# Nanobody mutants against an E2 ubiquitin-conjugating enzyme

Target, a eukaryotic E2 ubiquitin-conjugating enzyme: MATKRLRKEYVALQRNPVENIRAAPLENNILEWHYVITGTEGTPYEGGFYHGKLKFPPEYPMKPPSVIMCTPNGRFDINRRICLSMSDFHPETWNPLWAVGSILTGLYSFMLENKLTTGGVVTTEDAKRAYATASLEYNCKDKNFRVLFADLVRMQREKEKASAAPKEPVVIVID

Starting nanobody, numbered sequentially along the chain: QVQLQESGGGLVQPGGSLRLSCAASGTIGDIDVMGWYRQAPGKERELVASIIFSDRTNYAESVEGRFTISRDNVKNTLYLQMNSLKPEDTAMYYCRDLDSGSWGQGTQVTVSS

Structure prediction before any mutation:
Amino acid sequence: MATKRLRKEYVALQRNPVENIRAAPLENNILEWHYVITGTEGTPYEGGFYHGKLKFPPEYPMKPPSVIMCTPNGRFDINRRICLSMSDFHPETWNPLWAVGSILTGLYSFMLENKLTTGGVVTTEDAKRAYATASLEYNCKDKNFRVLFADLVRMQREKEKASAAPKEPVVIVID
Amino acid sequence: QVQLQESGGGLVQPGGSLRLSCAASGTIGDIDVMGWYRQAPGKERELVASIIFSDRTNYAESVEGRFTISRDNVKNTLYLQMNSLKPEDTAMYYCRDLDSGSWGQGTQVTVSS
């Protein structure tokens, strides 16, 4: 049940991508997905890449997944379950018709709010901006992130090569 | 709550250097993000440098290449090394735990001939 549903959801997500959201299952475990949410302009999360996990029960879609954030972000504790209406904390509000795209859209919408929940933290906006700038580099240390999001790893490696290039003699940018 | 106390401010000539210190009452290593802010007369406080964990640093454009933020988790101390100081760097400098939002009391830096 869960495997067939999740393979269909993966194909649907590839055909109809959700803005700022990517997700893929582990090759050897269809019940564990990894996601990346990109922070939108005008928010403290701008420029950030937020990696996390969805862990699906065998009873999916009749039971909701657990939702976990892995990237330090200033909004959620890392590596702990997040309490959402679309997560395993709230089976009473779960709708079996919701899909991975809906769950992750809901997660990001909740991230942008300031409401407290189990698995959340309170930090300053400057902390969130600092976390955003460090996020992609942090994610590249994770093996599953490197396997599933190789293009993002290449993006980070290219930035690192540019930063390591020998400095030109005093460059004065006249703009 | 972590209590923060800055020191190392003073009067210095243009081109000079100062090193600011921020002592924490608790273990600084339990704080993921710390920063230095400054407030010049008549201006808003601004973030000049931040350090995430013990290794990722960010700087305001106005201080890039001249200032270096660092932390020593054994001594529970955050540092700001300020080189090539300019009169426009004159301000009250504040240490902050960016996670909790706690501030230090500030230390004055004055760059004047």

The structures and binding effects described here are computed predictions, not measurements.

## Mutant 1

What do D32N in CDR1 and R56S in CDR2 do to the starting nanobody?

Result: Predicted binding is improved, and this mutant becomes the baseline. Position 32 gives up its hydrogen bond and packing with target Y131. Position 56 loses a salt bridge to target E137, a hydrogen bond to the T133 backbone and packing on A134. However, binder V33 now packs on target A127 and A130, and binder D99 on target T123. Closer seating elsewhere may outweigh the losses.

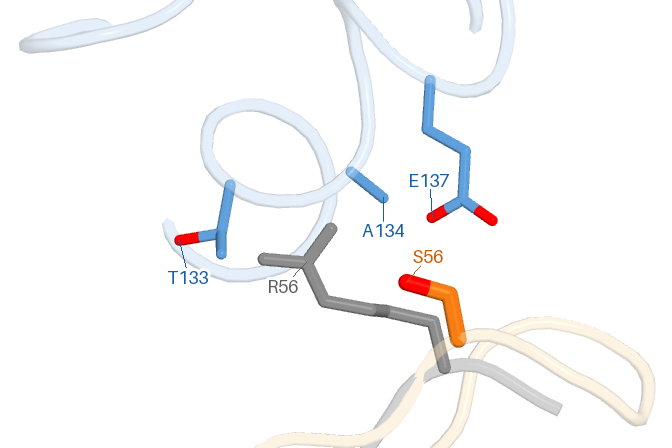
R56S beside target T133, A134 and E137, with the old side chain gray, the new one orange and target residues blue. Throughout, dashed lines are the polar contacts of just the one model drawn; the description keeps to bonds found in a majority of the models.

## Mutant 2

How does I52L in CDR2 compare with the baseline?

Result: The mutation improves predicted binding and is carried forward. Leucine keeps isoleucine's packing on target A130 and Y131 and adds A134, while binder S56 gains a hydrogen bond to target E137. Binder V33 and D99 lose some packing. Branching farther from the backbone probably suits this nonpolar patch of helix.

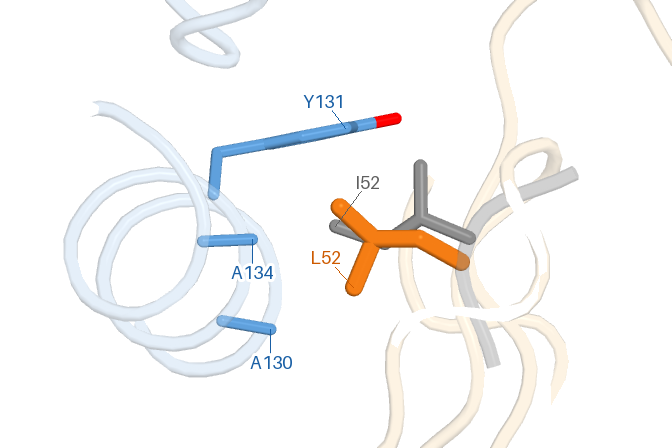
I52L with target A130, Y131 and A134.

## Mutant 3

What follows from L52T in CDR2 with G101V in CDR3?

Result: Predicted binding is sharply reduced, so the baseline stands. No reliable complex emerges. Threonine is shorter and more polar than the leucine covering target A130, Y131 and A134, and valine adds bulk where glycine grazes target T124. Either could be responsible.

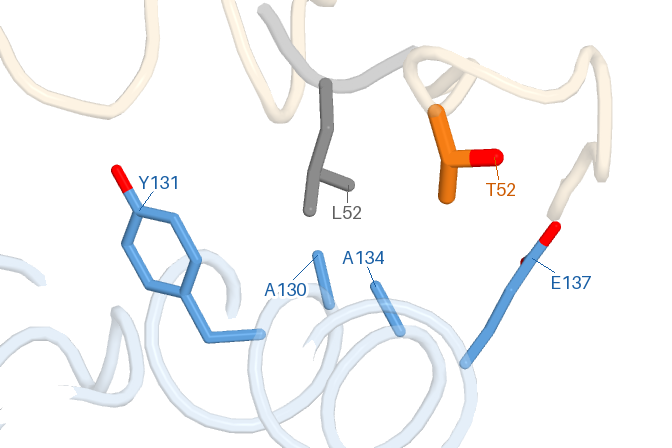
L52T with target A130, Y131, A134 and E137.

## Mutant 4

What happens with I31M in CDR1 and L98T in CDR3?

Result: The pair greatly reduces predicted binding and is dropped. In the baseline, binder I31 packs on target P72, I78 and Y131, and binder L98 on target D126 and A127. The mutant's placement is uncertain, but altering both hydrophobic contacts may leave too little grip.

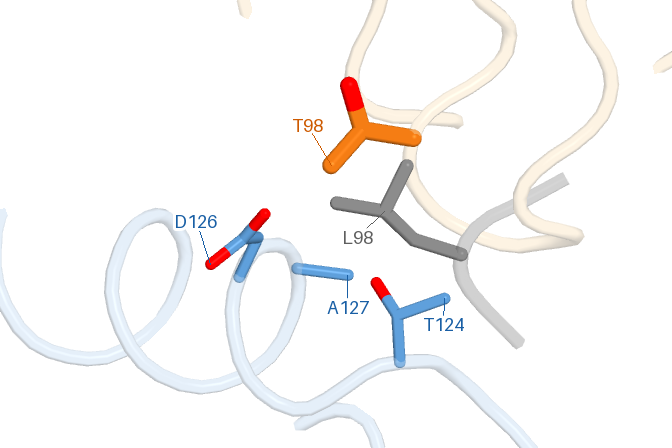
L98T with target T124, D126 and A127.

## Mutant 5

How do V33I in CDR1 and S56F in CDR2 fare?

Result: Predicted binding is reduced, and neither is kept. I33 adds target A130 to valine's contacts with A127 and Y131. F56 trades a hydrogen bond to target E137 for packing on E137, Y138 and K141. Meanwhile, binder L52 leaves target A130 and A134, and the backbone pairing with target T124 moves from binder L98 to D99. The added bulk may displace useful contacts.

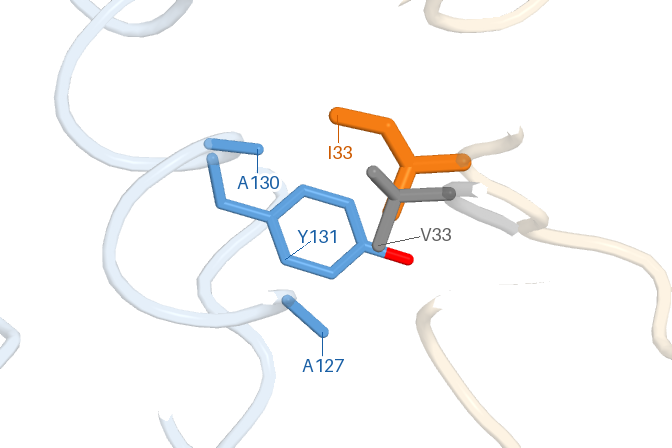
V33I with target A127, A130 and Y131.

## Mutant 6

What is the effect of I31R in CDR1 with L52N in CDR2?

Result: A large reduction in predicted binding leaves the baseline in place. The mutant cannot be docked with confidence. Both original side chains pack around target Y131, and charged or polar replacements are probably costly to bury there.

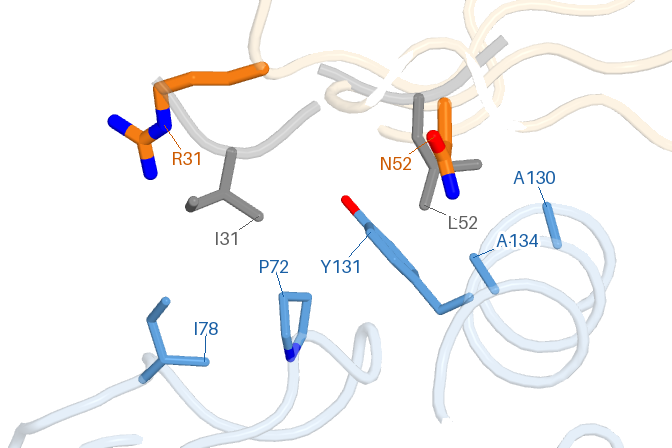
I31R and L52N with target P72, I78, A130, Y131 and A134.

## Mutant 7

What does G101L in CDR3 do alone?

Result: Predicted binding is heavily reduced, and glycine stays. No dependable binding arrangement is found. Although G101 only brushes target T124, there may be no room for a large side chain, or the loop may need glycine's backbone freedom.

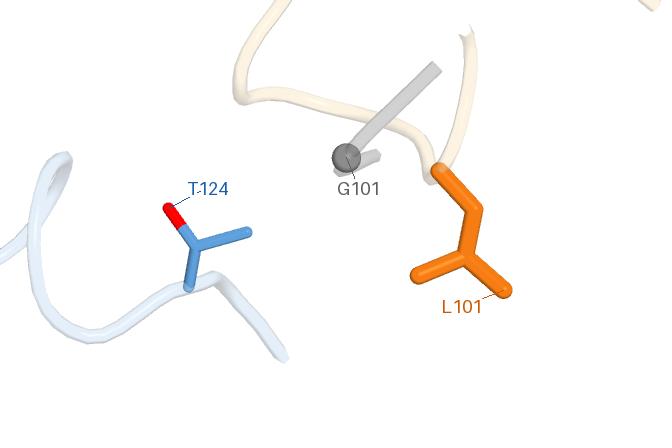
G101L near target T124, with the mutant overlaid on the baseline's pose.

## Mutant 8

How does the CDR3 pair L98F and D99N perform?

Result: It is discarded, with predicted binding greatly reduced. F98 extends its packing to target A130 but loses the backbone pairing with target T124, which N99 takes up while still hydrogen-bonding to target Y131. Binder L52 comes off target A130. The rigid ring may crowd the helix, though the lost charge at 99 could also matter.

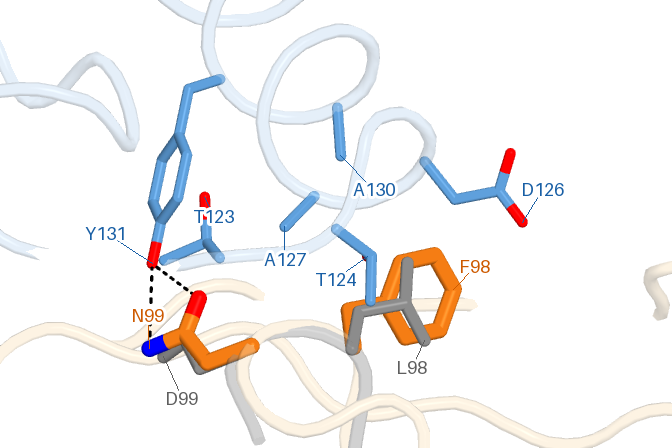
L98F and D99N with target T123, T124, D126, A127, A130 and Y131.

## Mutant 9

What comes of S50G and L52Y in CDR2?

Result: Predicted binding is much reduced, and the baseline holds. G50 loses serine's faint contact with target A130. Y52 keeps leucine's packing and hydrogen-bonds to that alanine's backbone. Yet binder Y37 loses its hydrogen bond to target D126, and the backbone pairing with target T124 shifts from binder L98 to D99, suggesting a disturbed fit.

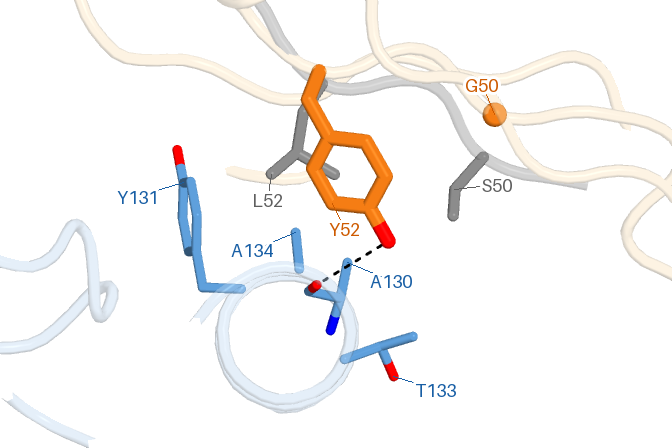
S50G and L52Y with target A130, Y131, T133 and A134.

## Mutant 10

What about S50D in CDR2 with G101M in CDR3?

Result: These mutations strongly reduce predicted binding and are set aside. No trustworthy complex forms. Aspartate brings charge near nonpolar target A130, but methionine at 101 might be enough, given the effect of G101L.

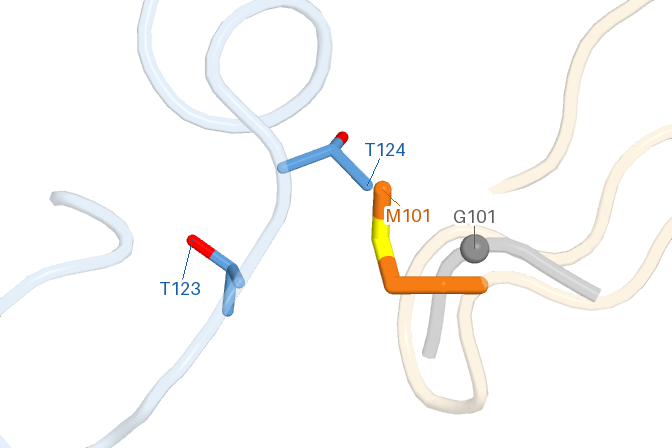
G101M near target T123 and T124, with the mutant overlaid on the baseline's pose.

## Mutant 11

How do N32R in CDR1 and N58D in CDR2 affect binding?

Result: Predicted binding is steeply reduced, so both asparagines remain. Before and after, position 32 only skims target Y131 and position 58 target T133. The contacts do not explain the drop.

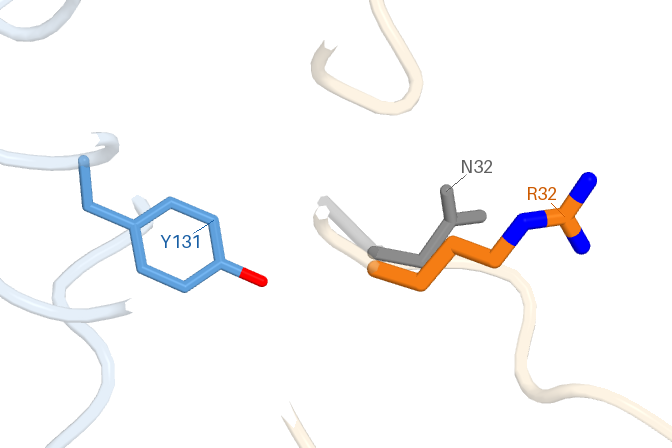
N32R beside target Y131.

## Mutant 12

What does L98K in CDR3 do by itself?

Result: Lysine greatly reduces predicted binding and is not kept. The complex becomes too uncertain to read. Despite the nearby acidic target D126, this position probably needs a nonpolar side chain to lie against that residue and A127.

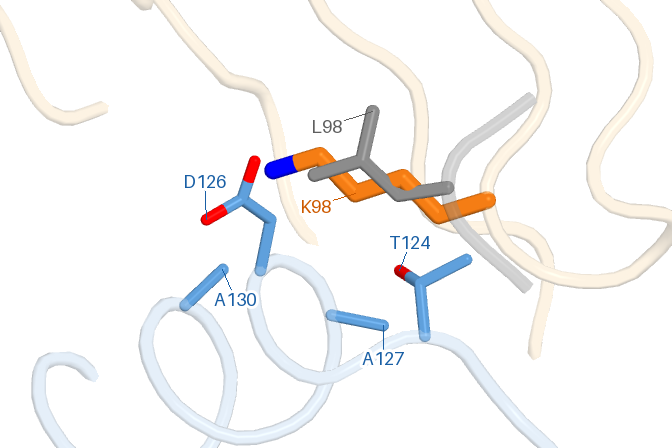
L98K near target T124, D126, A127 and A130, with the mutant overlaid on the baseline's pose.

## Mutant 13

How does V33I in CDR1 behave without S56F?

Result: Predicted binding is greatly reduced, and valine stays. I33 again adds target A130 to A127 and Y131, so the contacts give no clear cause, though the space may be tight. Because mutant 5 loses less, F56 may partly compensate there.

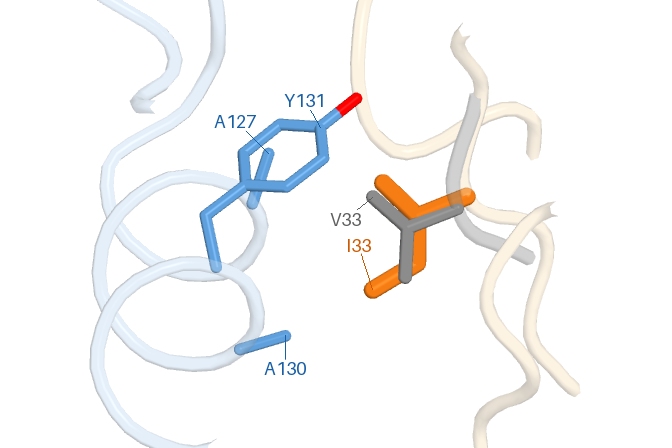
V33I with target A127, A130 and Y131.

## Mutant 14

What follows from S50T in CDR2 and D99S in CDR3?

Result: With predicted binding sharply reduced, the baseline is retained. T50, like serine, hardly meets target A130. S99 loses aspartate's packing on target T123 and hydrogen bond to Y131, and binder I31 stops packing on that tyrosine. Serine is probably too short, although T50 may contribute.

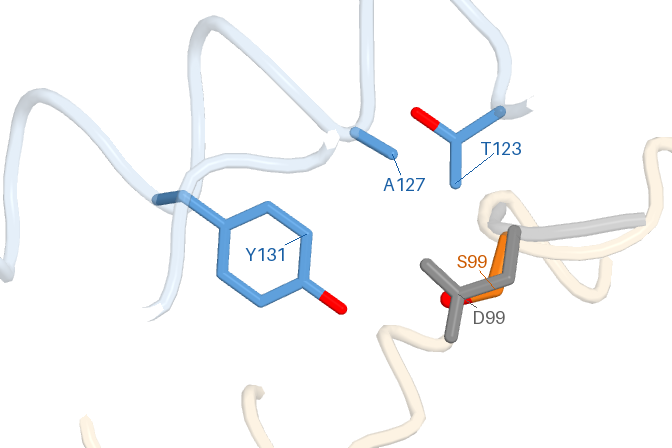
D99S with target T123, A127 and Y131.

## Mutant 15

What do I31L and N32Q do in CDR1?

Result: Predicted binding is reduced by a wide margin, and both are dropped. Q32 stays marginal at target Y131, but L31 loses isoleucine's hold on target P72, I78 and Y131. Binder F53 also leaves target P72 and Y138. Side-chain shape at 31 may support this whole edge of the interface.

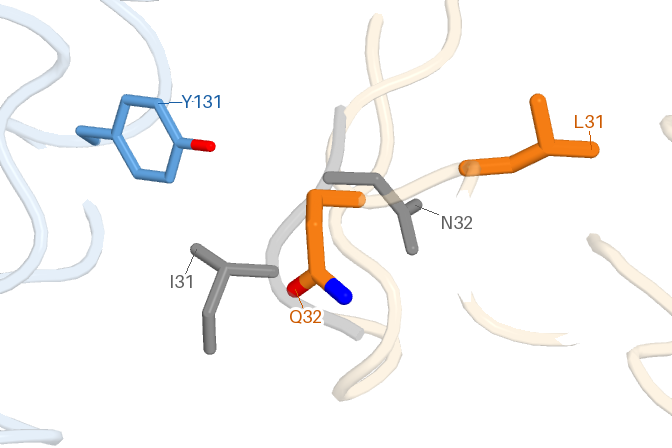
I31L and N32Q near target Y131, with the baseline overlaid on the mutant's pose.

## Mutant 16

How do S56R and N58Y in CDR2 fare?

Result: The pair markedly reduces predicted binding, and the baseline stands. R56 replaces serine's hydrogen bond to target E137 with a salt bridge and packs on A134, which binder L52 vacates. Y58 goes from grazing target T133 to packing on V171 and I172 near the target's C-terminus. These additions evidently do not pay off, and the contacts leave the reason unclear.

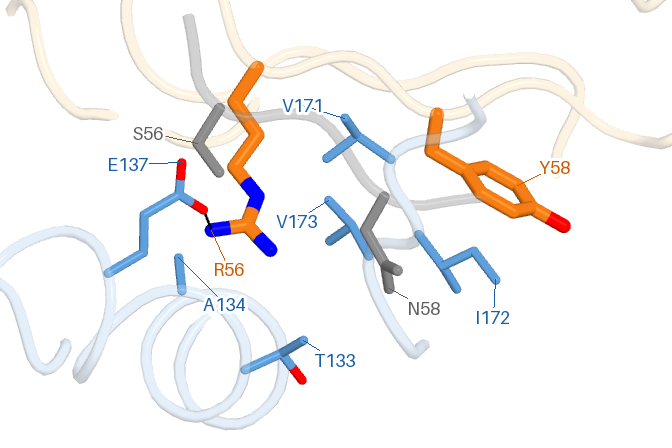
S56R and N58Y with target T133, A134, E137, V171, I172 and V173.

## Mutant 17

What happens with S56Y in CDR2 and L98M in CDR3?

Result: Predicted binding is improved, making this the new baseline. Y56 exchanges the hydrogen bond to target E137 for one to the T133 backbone and packs on T133, A134 and E137, while binder L52 releases A134. M98 preserves leucine's contacts, and binder D99 joins it in backbone pairing with target T124. A hydroxyl-bearing ring and a flexible nonpolar chain plausibly suit these sites, but their contributions cannot be separated.

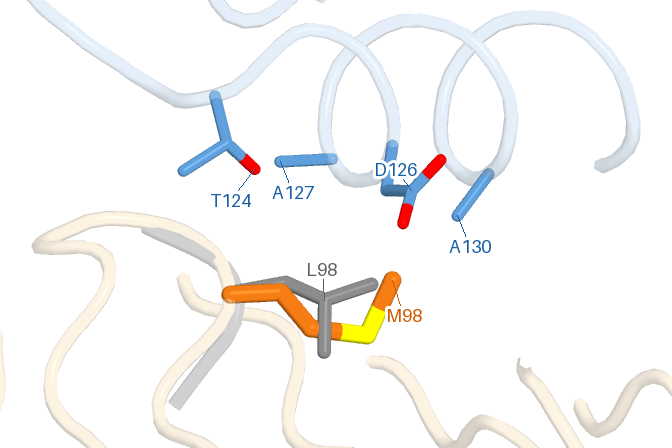
L98M with target T124, D126, A127 and A130.

## What the predictions favor

The best design is mutant 17: QVQLQESGGGLVQPGGSLRLSCAASGTIGDINVMGWYRQAPGKERELVASILFSDYTNYAESVEGRFTISRDNVKNTLYLQMNSLKPEDTAMYYCRDMDSGSWGQGTQVTVSS

It carries D32N, I52L, R56Y and L98M, with a confidently modelled interface and predicted binding greatly improved over the start.

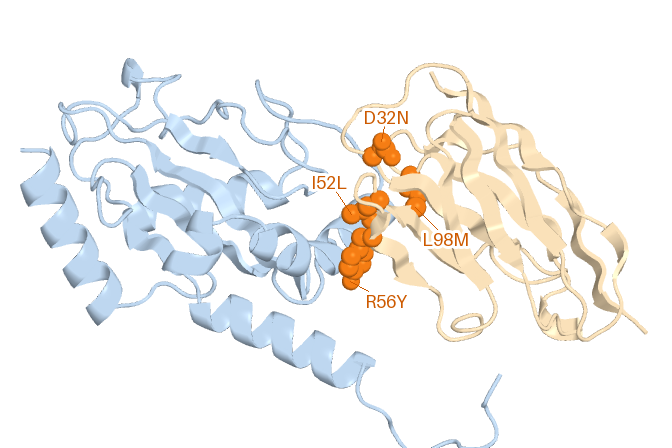
The final complex, with the target pale blue, the binder pale orange and side chains that differ from the start as orange spheres.

The predictions favor closely fitted hydrophobic side chains around target A127, A130 and Y131: binder I31, V33, L52 and methionine or leucine at 98, flanked by F53 on target P72 and Y138. Tyrosine at binder 56 appears to suit target T133, A134 and E137.

Polar contacts complete the fit. The backbones of binder 98 and 99 pair with target T124, binder D99 and the N32 backbone hydrogen-bond to target Y131, and binder Y37 and R96 engage target D126 through a hydrogen bond and a salt bridge.

Single mutations argue against isoleucine at binder 33, lysine at 98 and bulk at 101. Paired mutations, less conclusively, argue against replacing I31, shortening D99, putting a ring at 98, or using polar or aromatic residues at 52. Added contacts alone do not ensure better predicted binding.